The target was elongation factor Tu from Pseudomonadota.

Target sequence: MHHIIATIHIADDVDEPKEKGVRSGYSPHHKFASVDFLVSGVHTYENDHLHYPGETLETRISFPSWEYFKDAVKPGDSFEVLELDRLVGYGKVERVL

Starting minibinder: PSKLVRELMAILESAIGKAKAVVDKTDDPDKKNTAYTVMVNAVFIIAMEMKNNGKVESLKLIKEYIKEQISGKAGKILLKVVEQVRNSESN

Here is the predicted structure of the unmutated complex.
Amino acid sequence: MHHIIATIHIADDVDEPKEKGVRSGYSPHHKFASVDFLVSGVHTYENDHLHYPGETLETRISFPSWEYFKDAVKPGDSFEVLELDRLVGYGKVERVL
Amino acid sequence: PSKLVRELMAILESAIGKAKAVVDKTDDPDKKNTAYTVMVNAVFIIAMEMKNNGKVESLKLIKEYIKEQISGKAGKILLKVVEQVRNSESN
Repeated sequence: MHHIIATIHIADDVDEPKEKGVRSGYSPHHKFASVDFLVSGVHTYENDHLHYPGETLETRISFPSWEYFKDAVKPGDSFEVLELDRLVGYGKVERVL
Repeated sequence: PSKLVRELMAILESAIGKAKAVVDKTDDPDKKNTAYTVMVNAVFIIAMEMKNNGKVESLKLIKEYIKEQISGKAGKILLKVVEQVRNSESN
């Protein structure tokens, strides 16, 4: 079900921080440096609480399109977390499941 | 267009249409974001299926549909997704 475990930092130093917070089920886009296109994924955090800008979280991510880009994603890879063109956070792949 | 392309376009139009209806009916930014994520995912998957089945010329049909149906930032990003798929290396 989940495809990677990542460390996600919810950015507080961006134009429009995600002030209302995020919780498990959050479904942003991801731009991996190693992948030429945006991919959507669903986040699951360690708990079901709201999380706010400034927090760093262990995050499990499920990508509906995983089969199309899985070979390009490796542990240690960085990625951006976005809502359309709005930068919301940063991630680092810890493990590919 | 081939039968495959017609079927893929029908799937895309259904998914985009449903997501657009959500965007149009709500003021909740989180529900709008979820709907946009559905649009990005649908465009990516259908474009990739066309490319992987040798139907790269048919990607223009996706672009035309997006231009007609999805305005603003969302439309521009969806068009960028199609172009990124067209230019990607699939192995």

All structures and binding effects here are model predictions, and experiments might show something different.

## Ile77→Ala

We began on helix 4 of the binder, where Ile77 rested against the target's Leu84 and Asp85. Cutting it back to alanine was expected to hurt binding, and the starting sequence remained our working design. The variant could not be placed on the target with confidence, so there were no new contacts to inspect. Plausibly, a lone methyl group was too short to cover the hydrophobic side chain of Leu84.

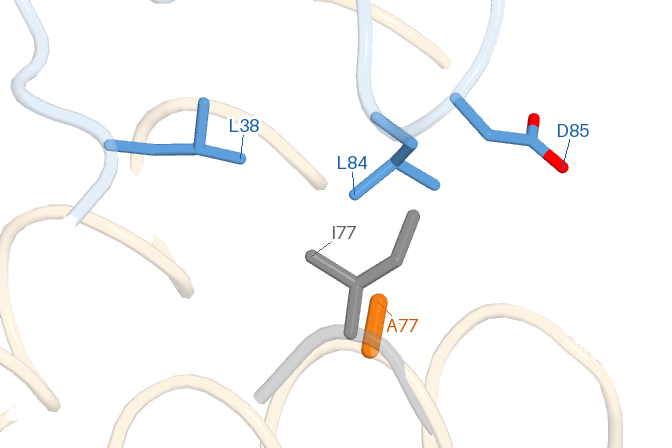
Ile77→Ala, with the old side chain in gray, the new one in orange, and target residues Leu38, Leu84 and Asp85 in blue. Here and below, any dashes link polar atoms that lie close in one sampled model; the discussion ignores those that don't recur across predictions.

## Ser88→Thr

Next came Ser88, a binder loop residue lying against the target's Phe37. Threonine added just one methyl group, yet it was expected to hurt. No reliable bound arrangement emerged, which left the cause open.

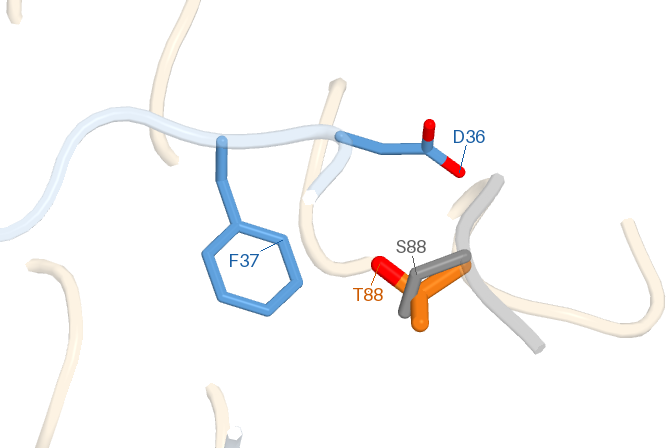
Ser88→Thr beside the target's Asp36 and Phe37.

## Phe44→Val

On binder helix 2, Phe44 touched three target residues: Phe37, Ser65 and Tyr68. Replacing its ring with valine was expected to help a great deal, and this variant became the working design.

Of those three partners, Val44 kept only Phe37, but contacts shifted around it. The binder's Ile45 reached the target's Pro64, and its Val81 met Leu38. Binder Gln84 moved its hydrogen bond from the backbone of target Asp36 to that of Leu38, while binder Thr37 lost a backbone hydrogen bond to Ser40. A likely reading is that the ring had been too bulky, and that a compact hydrophobic residue let both helices settle more favorably.

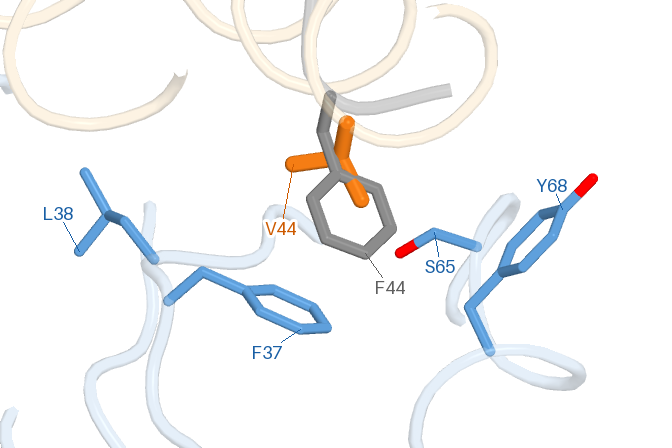
Phe44→Val among the target's Phe37, Leu38, Ser65 and Tyr68.

## Lys73→Ala

With Val44 in place, we came to Lys73 on binder helix 4, which touched the target's Leu84 and formed a salt bridge with Asp85. Alanine here was expected to make little difference. It held no consistent contact with the target, suggesting that the salt bridge had been worth little, as often happens when water competes for the charges.

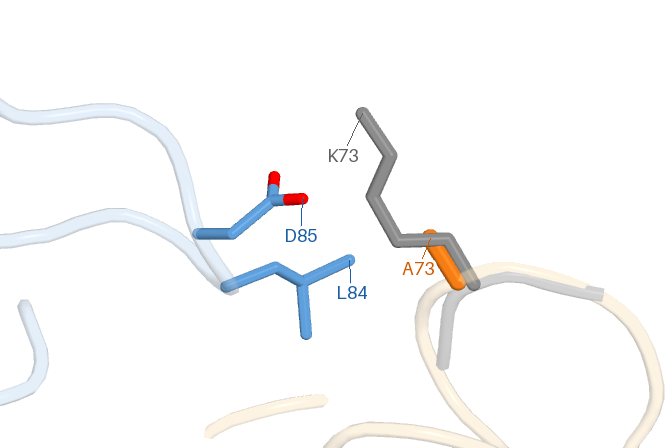
Lys73→Ala near the target's Leu84 and Asp85.

## Asn41→Asp

Asn41, on binder helix 2, sat against the target's Pro64. Aspartate, similar in shape but negatively charged, was expected to hurt.

Asp41 kept Pro64 and gained a hydrogen bond to the target's Ser40, as did the backbone of binder Thr37. However, Thr37 stopped packing against target Ser27, and binder Ala74 lost Leu84. The cost of partly burying a charge may have outweighed the added hydrogen bonds.

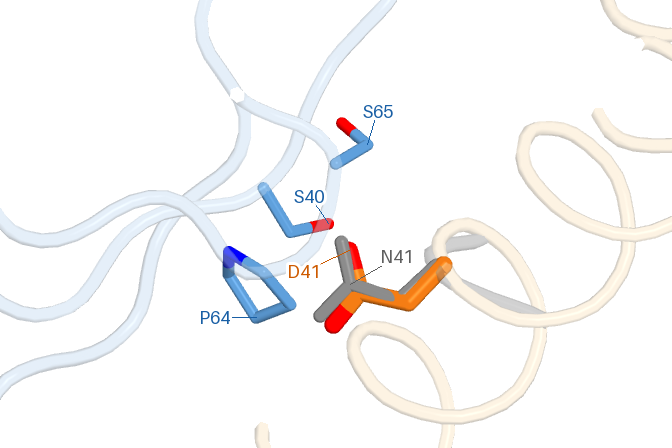
Asn41→Asp with the target's Ser40, Pro64 and Ser65.

## Ile45→Tyr

One turn along the same helix, Ile45 spanned the target's Pro64, Ser65 and Tyr68. The prediction for tyrosine was that it would hurt. Only the contact with Tyr68 survived, probably because a long, rigid ring could not follow the surface that isoleucine had covered.

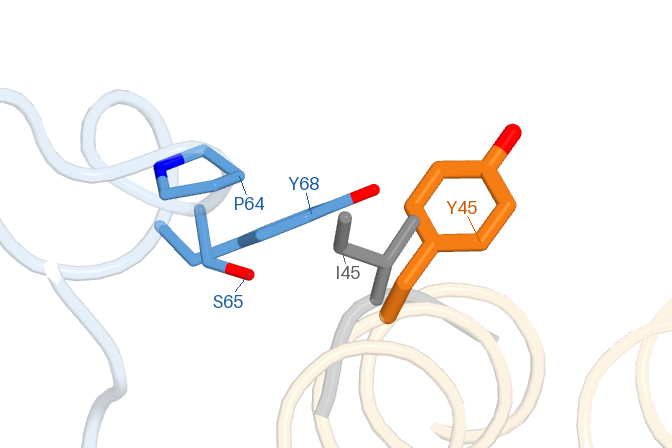
Ile45→Tyr and target residues Pro64, Ser65 and Tyr68.

## Met48→Glu

Farther along helix 2, the binder's Met48 leaned on the target's Tyr68. Putting glutamate there was expected to hurt badly. Glu48 still touched Tyr68 and even reached the target's Phe37, so the trouble seemed to be chemical. Methionine suits aromatic neighbors, whereas a carboxylate beside them gives up water and may get little in return.

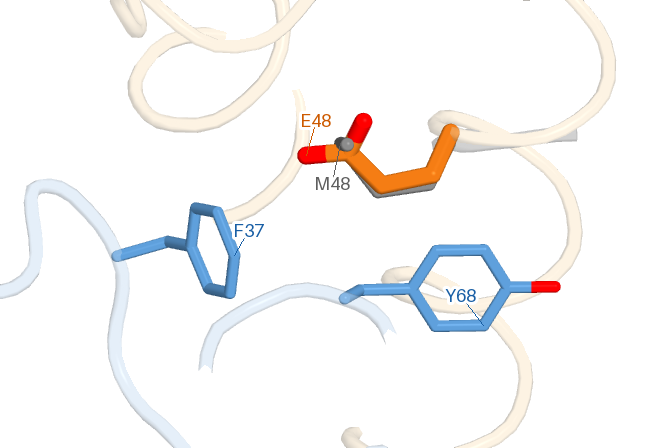
Met48→Glu beside the target's Phe37 and Tyr68.

## Asn33→Arg

Toward the other end of that helix, Asn33 lay against the target's Glu83. A switch to arginine was expected to hurt severely.

Arg33 did form a salt bridge with Glu83, and it touched the target's Tyr26. But it also brought its positive charge close to target Lys18, and binder Ala74 lost its contact with Leu84. Repulsion and added bulk probably cost more than the new ion pair returned.

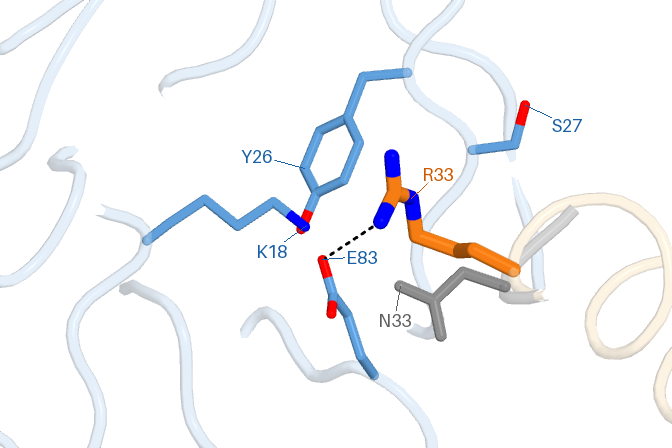
Asn33→Arg among the target's Lys18, Tyr26, Ser27 and Glu83.

## Gln84→Ile

Back on binder helix 4, Gln84 touched the target's Asp36 and Phe37 and hydrogen-bonded to the backbone of Leu38. Isoleucine was expected to hurt a great deal. The modelled complex was too uncertain to interpret, so a poor fit for this branched, hydrophobic side chain was only a guess.

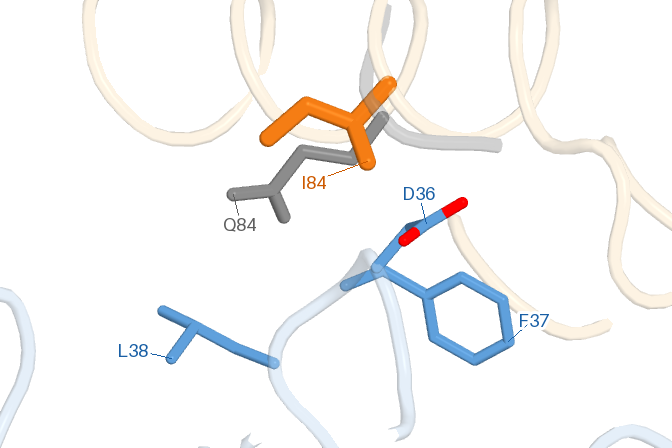
Gln84→Ile near the target's Asp36, Phe37 and Leu38.

## Asn91→Ile

Asn91, in the loop at the binder's C-terminus, only grazed the target's Tyr68, Phe69 and Asp71. Changing it to isoleucine was expected neither to help nor to hurt. Ile91 merely brushed Tyr68, and the position was presumably too peripheral for a hydrophobic group to matter.

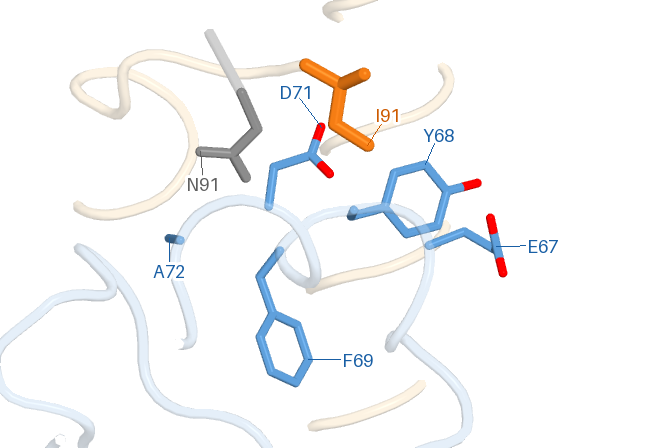
Asn91→Ile with the target's Glu67, Tyr68, Phe69, Asp71 and Ala72.

## Thr37→Ala

Thr37, on binder helix 2, touched the target's Ser27 and Ser40 and hydrogen-bonded to the Ser27 backbone. Trimming it to alanine was expected to help, and Ala37 joined Val44 in the working design.

Alanine gave up that hydrogen bond but stayed against Ser27, and its own backbone bonded to Ser40. Nearby, binder Asn41 gained packing and a hydrogen bond to the Ser40 backbone, and binder Val40 reached target Val39, although Gln84 on helix 4 lost its contact with Asp36. The smaller side chain apparently let helix 2 sit more snugly against the target's strand.

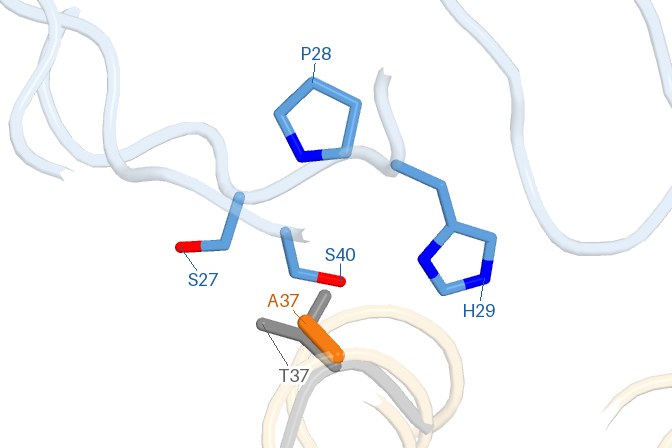
Thr37→Ala among the target's Ser27, Pro28, His29 and Ser40.

## Gln84→Trp

In the updated working design, the binder's Gln84 touched target Phe37 and still bonded to the Leu38 backbone. With tryptophan in its place, the mutation was expected to hurt greatly.

Trp84 contacted Asp36, Phe37 and Leu38, but the hydrogen bond was gone. Binder Val81 also lost Leu38, and binder Val40 lost Val39. Those wider losses suggested that the large ring had propped the surfaces apart.

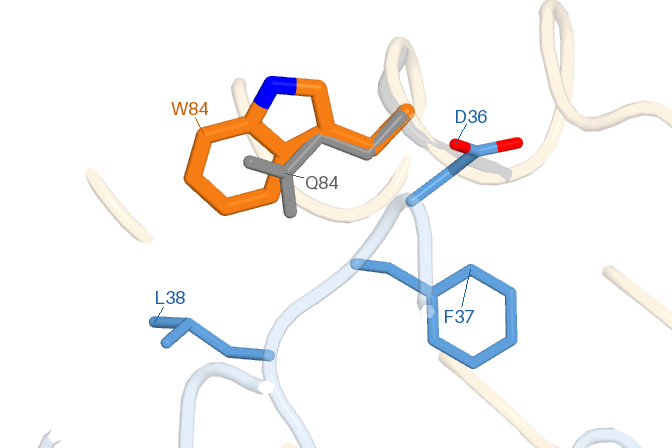
Gln84→Trp beside the target's Asp36, Phe37 and Leu38.

## Gln84→Ala

What about alanine for that same glutamine, with its Phe37 contact and its bond to Leu38? Predicted binding stayed about level, and the working design kept Gln84.

Ala84 touched the target's Asp36 and Phe37. It made no hydrogen bond to Leu38, and the backbone of binder Glu89 lost one to Asp36. These bonds therefore looked dispensable, making size or shape the likelier problem with isoleucine and tryptophan.

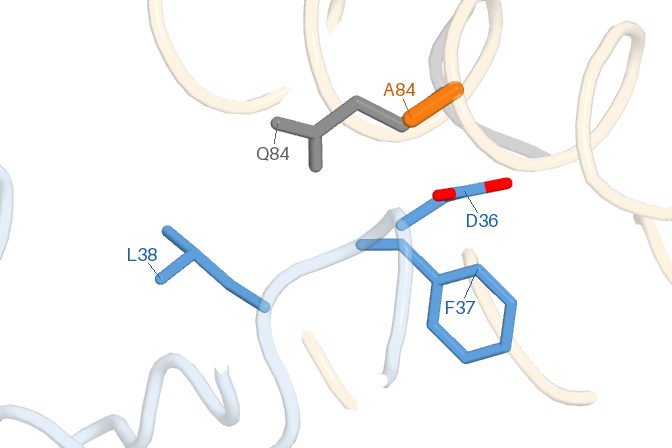
Gln84→Ala and target residues Asp36, Phe37 and Leu38.

## Lys73→Asp

This variant reversed the charge of binder Lys73, which lay against the target's Leu84 and paired with Asp85. Even so, it was expected to leave binding much as it was. Asp73 lost those contacts and sat near the like charge of Asp85, while a similar close approach between binder Asp30 and target Glu83 disappeared. Together with the alanine result, this suggested a tolerant position.

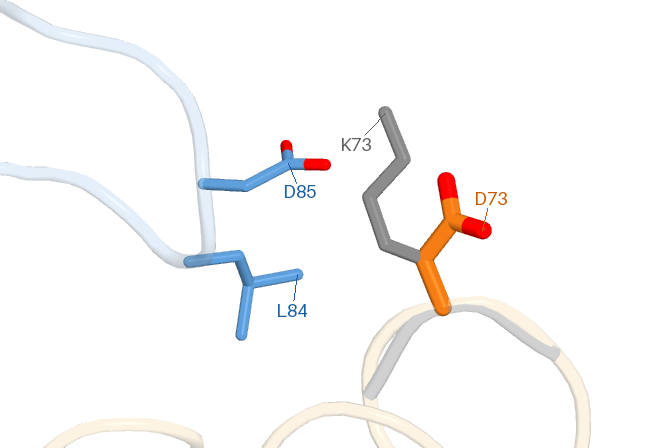
Lys73→Asp near the target's Leu84 and Asp85.

## Thr34→Tyr

Thr34, on binder helix 2, made only glancing contact with the target's Ser27. No real help or harm was expected from tyrosine. The ring settled against Ser27, but a small polar residue probably offered it too little surface to count.

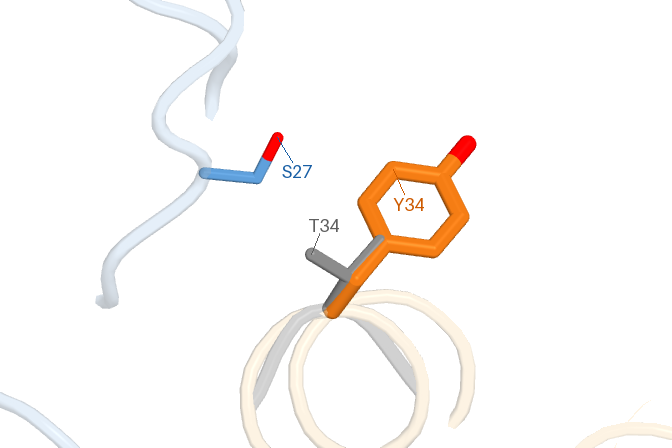
Thr34→Tyr beside the target's Ser27.

## Ala37→Val

We returned to the binder's Ala37, which touched target Ser27 and bonded through its backbone to Ser40. Enlarging it to valine was expected to hurt, so alanine stayed.

Val37 touched more of the target, namely Ser27, Pro28, His29 and Ser40, and binder Gln84 regained Asp36. Yet the hydrogen bonds from binder positions 37 and 41 to Ser40 vanished, as did the contact of binder Val40 with Val39. Valine branches close to the backbone, just as threonine does, and both seemed to crowd this spot.

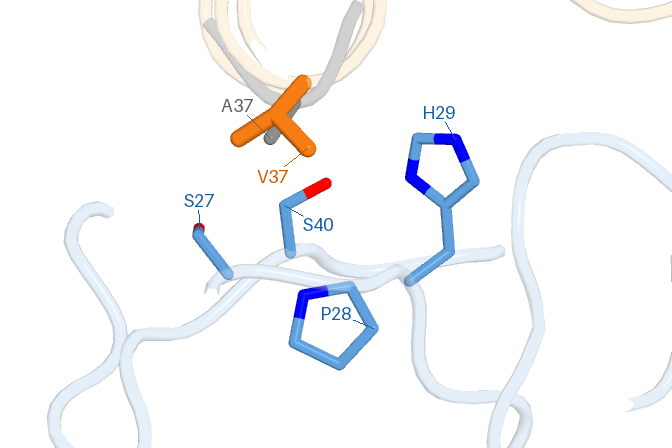
Ala37→Val among the target's Ser27, Pro28, His29 and Ser40.

## Ile45→Met

Here methionine replaced the binder's Ile45, which covered the target's Pro64, Ser65 and Tyr68. The expected effect was about neutral, and isoleucine was retained. Met45 kept all three partners, though binder Val44 lost a contact with Ser65. A flexible hydrophobic chain could apparently follow this surface where tyrosine could not.

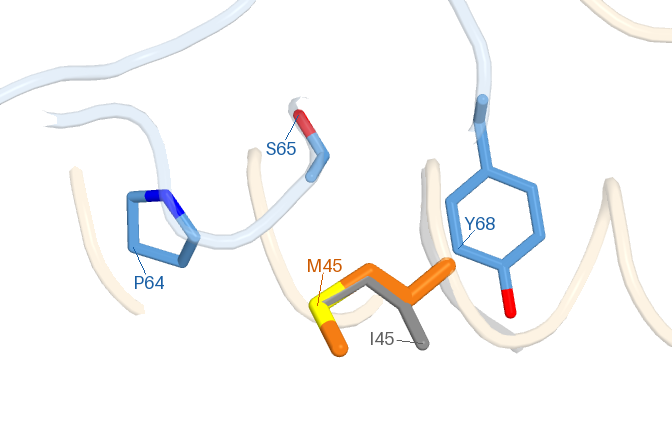
Ile45→Met with the target's Pro64, Ser65 and Tyr68.

## What the predictions favored

The best design overall carried Thr37→Ala/Phe44→Val. Its interface was modelled with confidence, and it was predicted to bind far better than the start.

Final sequence: PSKLVRELMAILESAIGKAKAVVDKTDDPDKKNTAYAVMVNAVVIIAMEMKNNGKVESLKLIKEYIKEQISGKAGKILLKVVEQVRNSESN

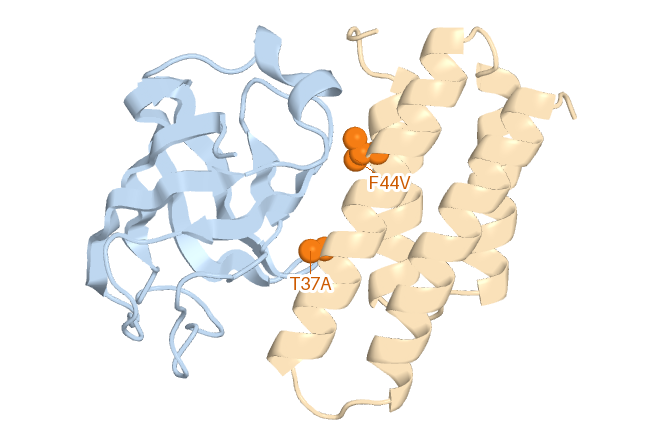
The whole final complex, with the target in pale blue, the binder in pale orange, and the side chains from Thr37→Ala/Phe44→Val as orange spheres.

So what did this target want from a binder? The predictions favored a close-fitting helix 2, with tiny alanine at 37 facing the target's Ser27 and Ser40, neutral asparagine at 41 bonding to the Ser40 backbone, and compact valine at 44 against Phe37. They preferred isoleucine or methionine at binder position 45, across the target's Pro64, Ser65 and Tyr68, and methionine over glutamate at 48 beside Tyr68.

Elsewhere on the binder, they favored isoleucine at 77 against target Leu84, glutamine or alanine at 84, serine at 88 and asparagine at 33. Positions 34, 73 and 91 tolerated the mutations tried.

The things to avoid, by these predictions, were branching at binder position 37, aromatic rings at 44 and 45, bulky hydrophobic residues at 84, negative charge at 41 and 48, and arginine at 33 near the target's Lys18. A side chain that touched more of the target often fared worse than one that left its neighbors room to fit.